The surface covered by this binder is a patch of helix, strand and adjoining loop on holo-[acyl-carrier-protein] synthase from Eubacteriales. The binder is a helical miniprotein of 85 residues. All structures and outcomes here come from computational prediction and assessment of the interface, not from measurement.

Target sequence: MIVGVGTDIVEINRMERICSRQHSLERIFHVQERMLAANDYSKAAGNFAVKEAVVKVFGTGFRQCEPNEIEVGRDSFGKPYVVLHGNAKKQAEQLGIDRIYVSISNTKSVAIGFAVGERKDEIYNDQCRNAED

Starting binder sequence: GLKRRVVRIAIEVLKESFKSMGLSPDSNSKSPIYLVYKSIYDLFKKAQEEKDEKKRKELTKKIYERAKKANFNMKQLLKEVKRRL

This is the structural model for those sequences.
């Protein structure tokens, strides 16, 4: 069942300040994201918008986790996905979120992130681990 | 020039960066960011395989010059390498 949805809009021009300052880059982006974010502000904005959207699924903002704990990757079709770490992973577990589906859309000036949190049926999930792994 | 261990680790970081974009070093992508990464990756691969120290130093120079021209963040690459040393 769906347990939450979130969306957020991020201005691409914010990424220059964030990605050019090492402390901001490291606080916001997971190590696996940093090369992309440092070299492509449109993709960085998309990743950041997804992190904001995921936190809205949690409903707590970044009070309970840091943005870099929500890793955003892309599969071989370019489709975005998330991997949760640290406190973000804990929050998903506490909320019973087994999967998070995400999407990104861009204009020249903004990136839009969308996230849906899902709880699976008991016969499908034996509690072994988070599906985002 | 760059030490052989640094070159080897830089190649691994770049491979991971391709994967984070949903790509590989052998992808048939035309995206500008992919082409920049591919250009830098190929020079690192050449430097890894080069046995002649003088030619390796020349390839190292080309890496820095190519990164500067393409506005590729070499500082960030070397920081990610350093984290793994």
């Amino acid at each position: 069942m769906i347990v939450g949805v979130g969306t957020d809009i991020v201005e691409i021009n914010r990424m220059e300040r964030i990605c050019s300052r090492q402390h901001s880059l490291e606080r916001i982006f997971h190590v696996q994201e940093r090369m992309l974010a440092a070299n492509d502000y449109s993709k960085a904005a998309g990743n950041f918008a997804v992190k904001e959207a995921v936190v809205k699924v949690f409903g707590t903002g970044f009070r309970q986790c840091e943005p870099n704990e929500i890793e955003v990757g892309r599969d071989s079709f370019g489709k975005p996905y998330v991997v949760l770490h640290g406190n973000a992973k804990k929050q998903a577990e506490q909320l019973g979120i087994d999967r998070i589906y995400v999407s990104i859309s861009n204009t020249k000036s903004v990136a839009i992130g969308f996230a849906v949190g899902e709880r699976k049926d008991e016969i499908y999930n034996d509690q072994c681990r988070n599906a985002e792994d | 020039g760059l030490k052989r261990r640094v070159v080897r680790i830089a190649i691994e970081v770049l491979k991971e960066s391709f994967k984070s974009m949903g790509l590989s070093p052998d992808s048939n992508s035309k995206s500008p960011i992919y082409l920049v990464y591919k250009s830098i990756y190929d020079l690192f691969k050449k430097a890894q395989e080069e046995k002649d120290e003088k030619k390796r130093k020349e390839l190292t120079k080309k890496i820095y010059e190519r990164a500067k021209k393409a506005n590729f963040n070499m500082k960030q690459l070397l920081k990610e390498v350093k984290r793994r040393l």

Each mutant is made from the best design so far and compared with it. Changes are always in the binder.

Q: What happens with L77E, in helix 4?

A: The calculation strongly disfavors it. The binder's L77 rests against the target's M35, and with glutamate there the complex can no longer be placed reliably. A likely reason is that methionine offers a greasy surface, which suits leucine but cannot compensate a charged group for the water it loses. L77 stays.

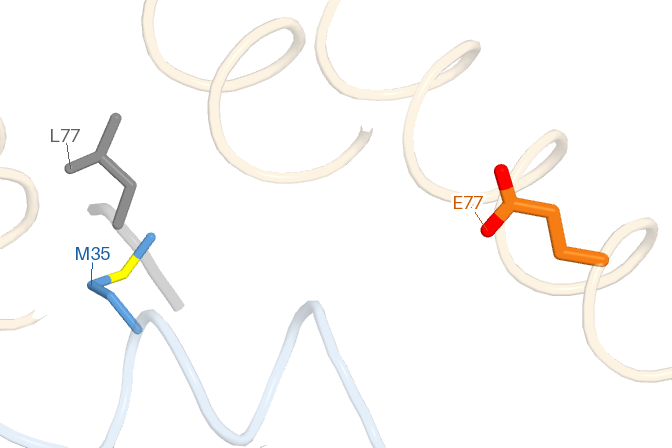
L77E overlaid on the earlier design's pose beside target M35, with the old side chain gray, the new one orange and target residues blue. Each close-up shows one of several predicted models, with close polar atoms joined by dashes; the description keeps to bonds found in a majority of the models.

Q: How does E16L, in helix 1, fare?

A: It ranks lower. The binder's E16 forms a hydrogen bond with the target's Q32, whereas leucine only grazes that residue. The backbone hydrogen bond from binder S20 to target R74 also disappears. The glutamine amide probably needs a polar partner, which leucine cannot provide, and E16 is retained.

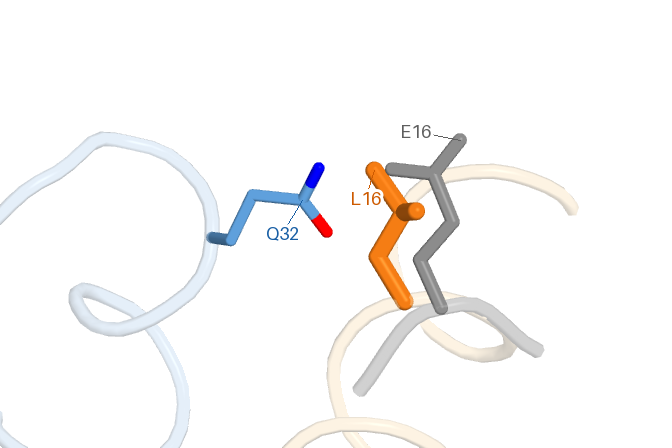
E16L and the target's Q32.

Q: What does I33T do in helix 2?

A: It is predicted to stabilize the complex by a large margin. Isoleucine lies against the target's N39 and D40. Threonine gives up the N39 contact but stays against D40 and forms a hydrogen bond with it. It keeps the branched shape of isoleucine while offering a hydroxyl, a plausible advantage beside an aspartate.

The gain comes despite the loss of hydrogen bonds from binder S20 to target R74 and from binder K79 to target Q22. This mutant becomes the best design so far.

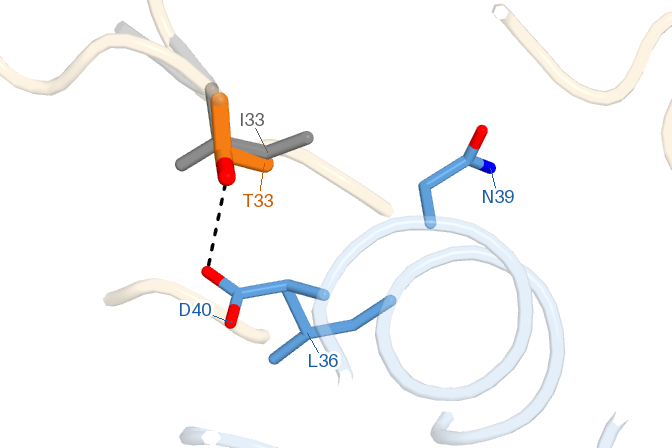
I33T with target residues L36, N39 and D40.

Q: What is the effect of F72I, in the loop before helix 4?

A: The change is predicted to be highly deleterious. The binder's F72 lies across the target's M35 and N39, and the isoleucine mutant yields no dependable model of the complex. Both side chains are hydrophobic, so the difference may be shape: a short, branched chain cannot cover the same area as a flat ring. F72 is kept.

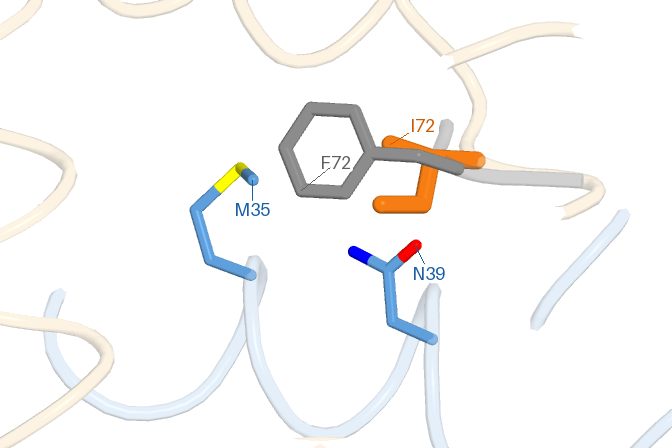
F72I superimposed on the earlier design's pose, with target M35 and N39.

Q: How does the calculation treat E80L, in helix 4?

A: The modelled interaction gets much weaker. The binder's E80 sits against the target's M35, but leucine ends up merely brushing A38, N39 and Y41. Binder S17 picks up a contact with M35, while binder T33 stops pressing against target D40. These altered neighbors suggest that the binder has shifted, so a greasier residue near methionine is no guarantee of a better fit. The change is dropped.

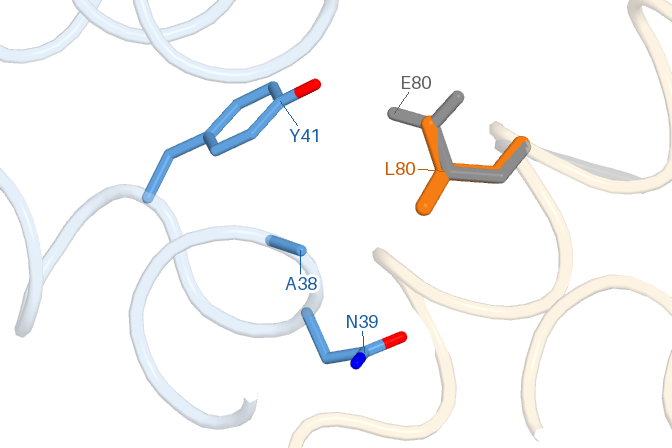
E80L with target A38, N39 and Y41, the old binder overlaid on the new pose.

Q: What follows from S20N, in helix 1?

A: The calculation favors this mutant. Serine makes only glancing contact with the target's Q32, L36, G73 and R74. Asparagine forms a hydrogen bond to the backbone of target V72, and the backbone-to-backbone bond with R74 returns. Binder S17 also settles against target M35.

The longer amide side chain seems able to reach a backbone group on the target's strand that serine cannot. S20N joins I33T in the best design so far.

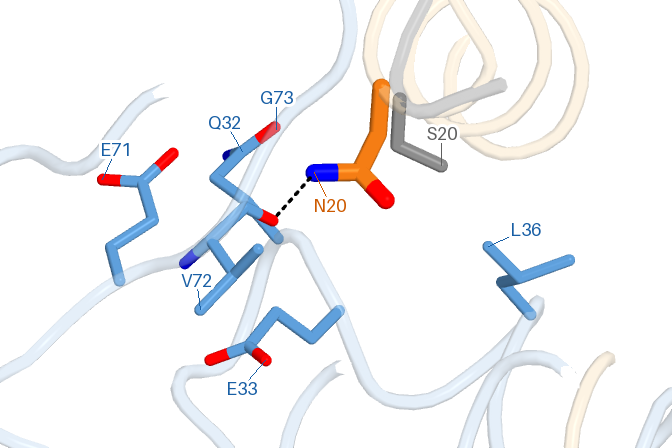
S20N among target residues Q32, E33, L36, E71, V72 and G73.

Q: Where does Y37F, in helix 2, rank?

A: It ranks higher. The binder's Y37 forms hydrogen bonds with the target's N39 and the backbone of M35 and L36, while lying against M35 and N39. Phenylalanine lacks the hydroxyl and loses those bonds, but keeps the ring contacts. Elsewhere, binder N20 comes to rest against target Q32, and binder S17 leaves M35.

The contacts alone do not explain the gain. Perhaps the hydroxyl's bonds did not repay the cost of burying it. Y37F is carried forward with I33T and S20N.

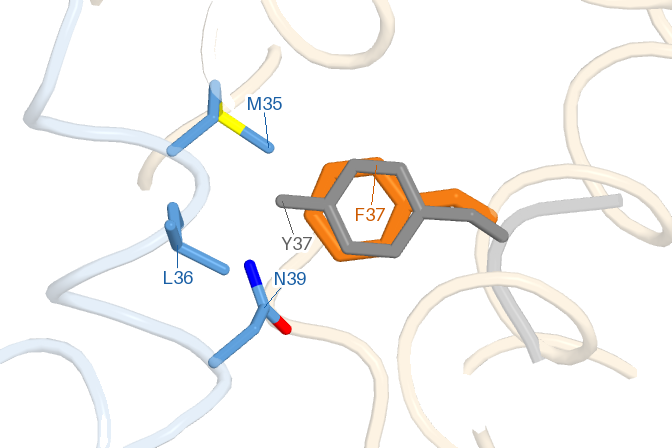
Y37F with the target's M35, L36 and N39.

Q: What comes of R84V, near the end of helix 4?

A: It is predicted to destabilize the complex severely. The binder's R84 has only a faint contact with the target's V31, yet the valine mutant has no trustworthy binding pose. So small a contact does not account for the result. Arginine may matter through its charge or its effect on the binder's own helix, and it stays.

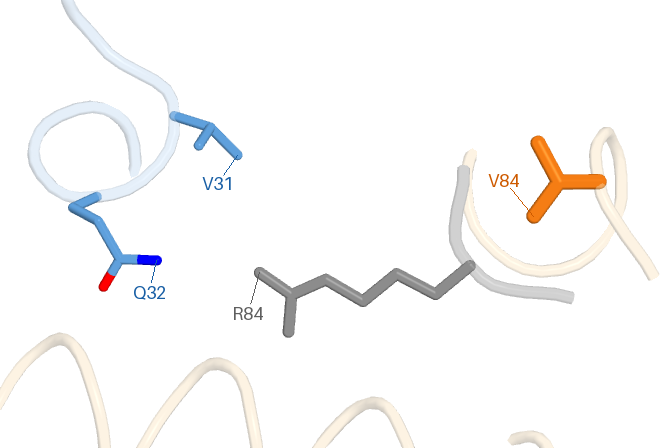
R84V placed on the earlier design's pose, near target V31 and Q32.

Q: How does M21F, in helix 1, compare?

A: This mutant ranks far lower. The binder's M21 nestles against the target's L36, and with phenylalanine the prediction fails to settle on a pose. Methionine can bend to fit its surroundings, while a rigid ring may crowd this spot, which lies between the binder residues bonded to target R74. M21 is retained.

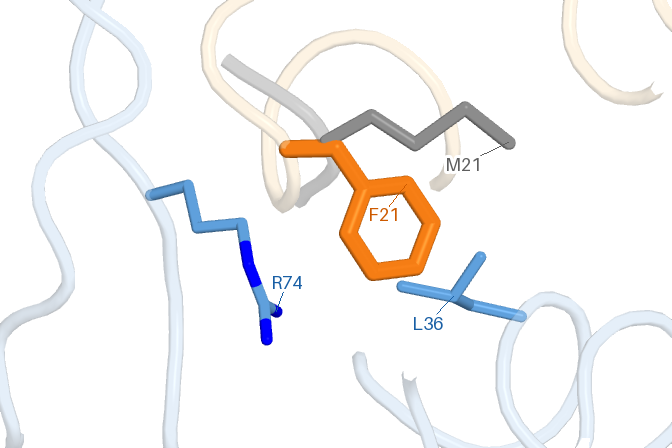
M21F overlaid on the earlier design's pose, with target L36 and R74.

Q: What about L77R, a positive charge in helix 4?

A: It is strongly disfavored by the calculation. Replacing the leucine that touches target M35 again leaves the binder's placement uncertain. Since glutamate and arginine give the same outcome, the sign of the charge is unlikely to be the issue. The position appears to need a nonpolar side chain, and leucine remains.

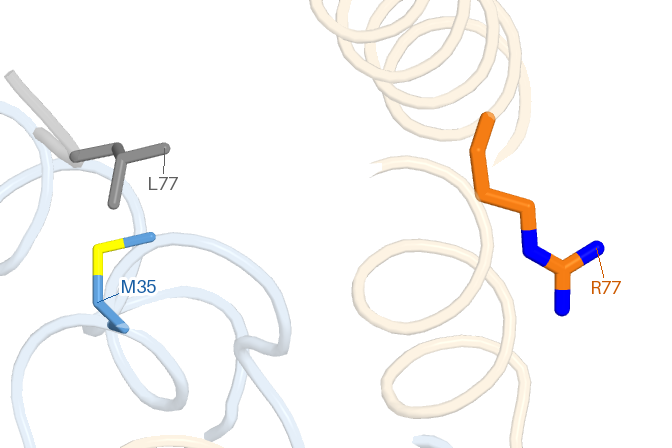
L77R set on the earlier design's pose beside target M35.

Q: What does G22Q do in the loop after helix 1?

A: The modelled interaction weakens sharply. The binder's G22 makes a backbone-to-backbone hydrogen bond with the target's R74, while glutamine lies against target D75 and G78 instead. Binder N20 loses its bonds to V72 and R74, and trades its close fit against Q32 for a bond to that residue's backbone. Binder V13 gains contact with target M35.

Glycine's lack of a side chain, or its unusual backbone freedom, probably lets this loop approach the target's strand closely. G22 is kept.

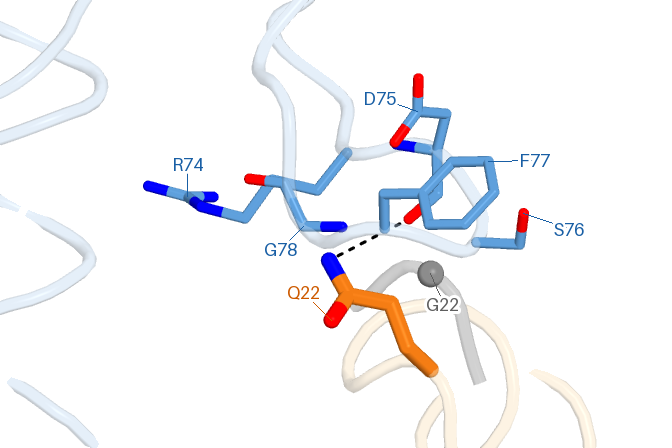
G22Q with target residues R74, D75, S76, F77 and G78.

Q: What is predicted for K79A, in helix 4?

A: The change is predicted to be neutral. Lysine lies along the target's Q22, which alanine scarcely reaches, and binder Q76 also loses its hydrogen bond to that residue. Meanwhile binder V13 meets target M35, and binder N73 bonds to the backbone of target A38. Either these gains offset the losses or the Q22 contacts contribute little. The best design so far keeps K79.

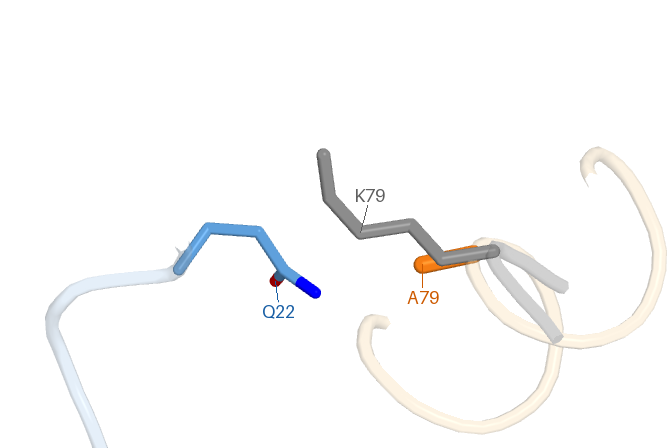
K79A and the target's Q22.

Q: How does R83K, also in helix 4, turn out?

A: It ranks about level with the best design so far. The binder's R83 sits near the target's R34, another positive charge. Lysine remains near R34 but adds a salt bridge with target E26. Binder N73 gains a hydrogen bond to the backbone of target A38, and binder Q76 loses its bond to target Q22. The salt bridge brings no net benefit, possibly because water screens it, and R83 stays.

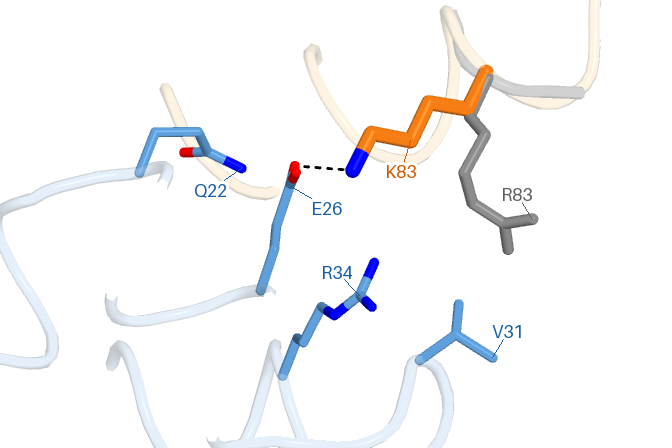
R83K with target Q22, E26, V31 and R34.

Q: What happens when the loop before helix 4 carries F72W?

A: The modelled interaction is essentially unchanged. Tryptophan covers the target's M35 and N39, just as phenylalanine does. Taken with F72I, this suggests that the position needs a broad aromatic face and has room for a larger one, though the extra size adds nothing. F72 remains.

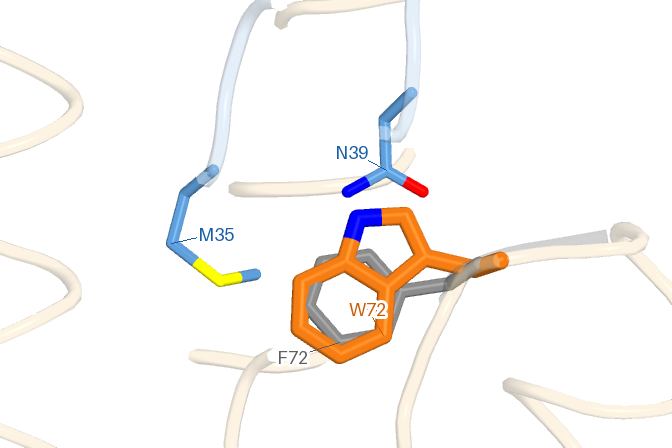
F72W with the target's M35 and N39.

Q: And R84A, near the end of helix 4?

A: It is predicted to be very deleterious. As with valine, replacing the arginine that skims target V31 leaves no reliable pose. Alanine is small and well suited to helices, so crowding and poor helix formation are unlikely to be the shared cause. Arginine's charge or length may be what counts, although the contacts do not show why. R84 is kept.

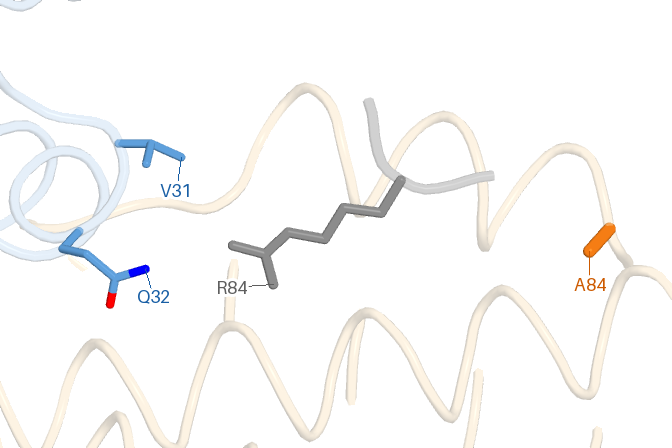
R84A superimposed on the earlier design's pose, with target V31 and Q32.

Q: What is the result of Q76F, in helix 4?

A: The mutant ranks much lower. The binder's Q76 forms a hydrogen bond with the target's Q22 and fits against L25, M35 and A38. Phenylalanine keeps L25 and M35 and adds R34, but loses Q22 and A38. Binder E80 leaves target M35 and ends up near the like-charged target E26, while binder V13 gains contact with M35.

The Q22 bond was also lost in the neutral K79A and R83K mutants, so the likelier cause is the bulky ring upsetting the local fit. Q76 stays.

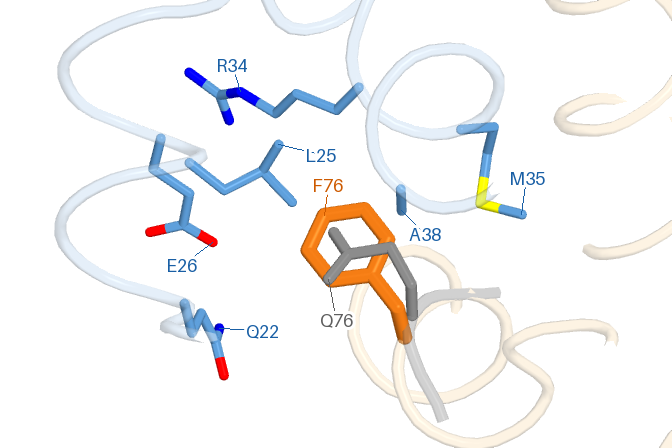
Q76F among target residues Q22, L25, E26, R34, M35 and A38.

The best design overall carries S20N, I33T and Y37F. It ranks far above the starting binder, and its interface is predicted with confidence.

Final binder sequence: GLKRRVVRIAIEVLKESFKNMGLSPDSNSKSPTYLVFKSIYDLFKKAQEEKDEKKRKELTKKIYERAKKANFNMKQLLKEVKRRL

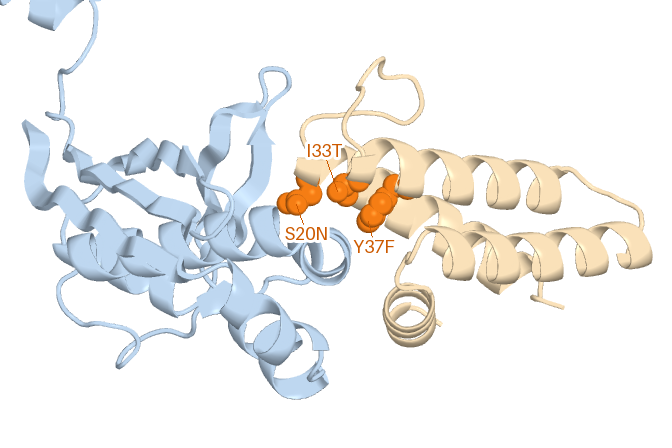
The whole final complex, with the target pale blue, the binder pale orange and the side chains that differ from the start as orange spheres.

The predictions favor a binder that surrounds the target's M35 with well-fitted side chains. That means phenylalanine at binder position 37, an aromatic ring at 72 and leucine at 77, with Q76 and E80 alongside. Flexible M21 covers the neighboring target L36.

Around this center, they favor specific polar partners: binder E16 for target Q32, T33 for target D40, and N20 and G22 for the backbone of the target's strand at V72 and R74. Binder R84 is worth keeping although its role is unexplained, while position 79 tolerates alanine and position 83 lysine.

The calculations argue against either charge at binder position 77, a phenylalanine ring at 21 or 76, isoleucine at 72, leucine at 16 or 80, and glutamine in place of the loop glycine at 22. A hydrogen bond or salt bridge does not by itself raise a design's rank, and this target appears to reward the fit of each group to its particular surroundings.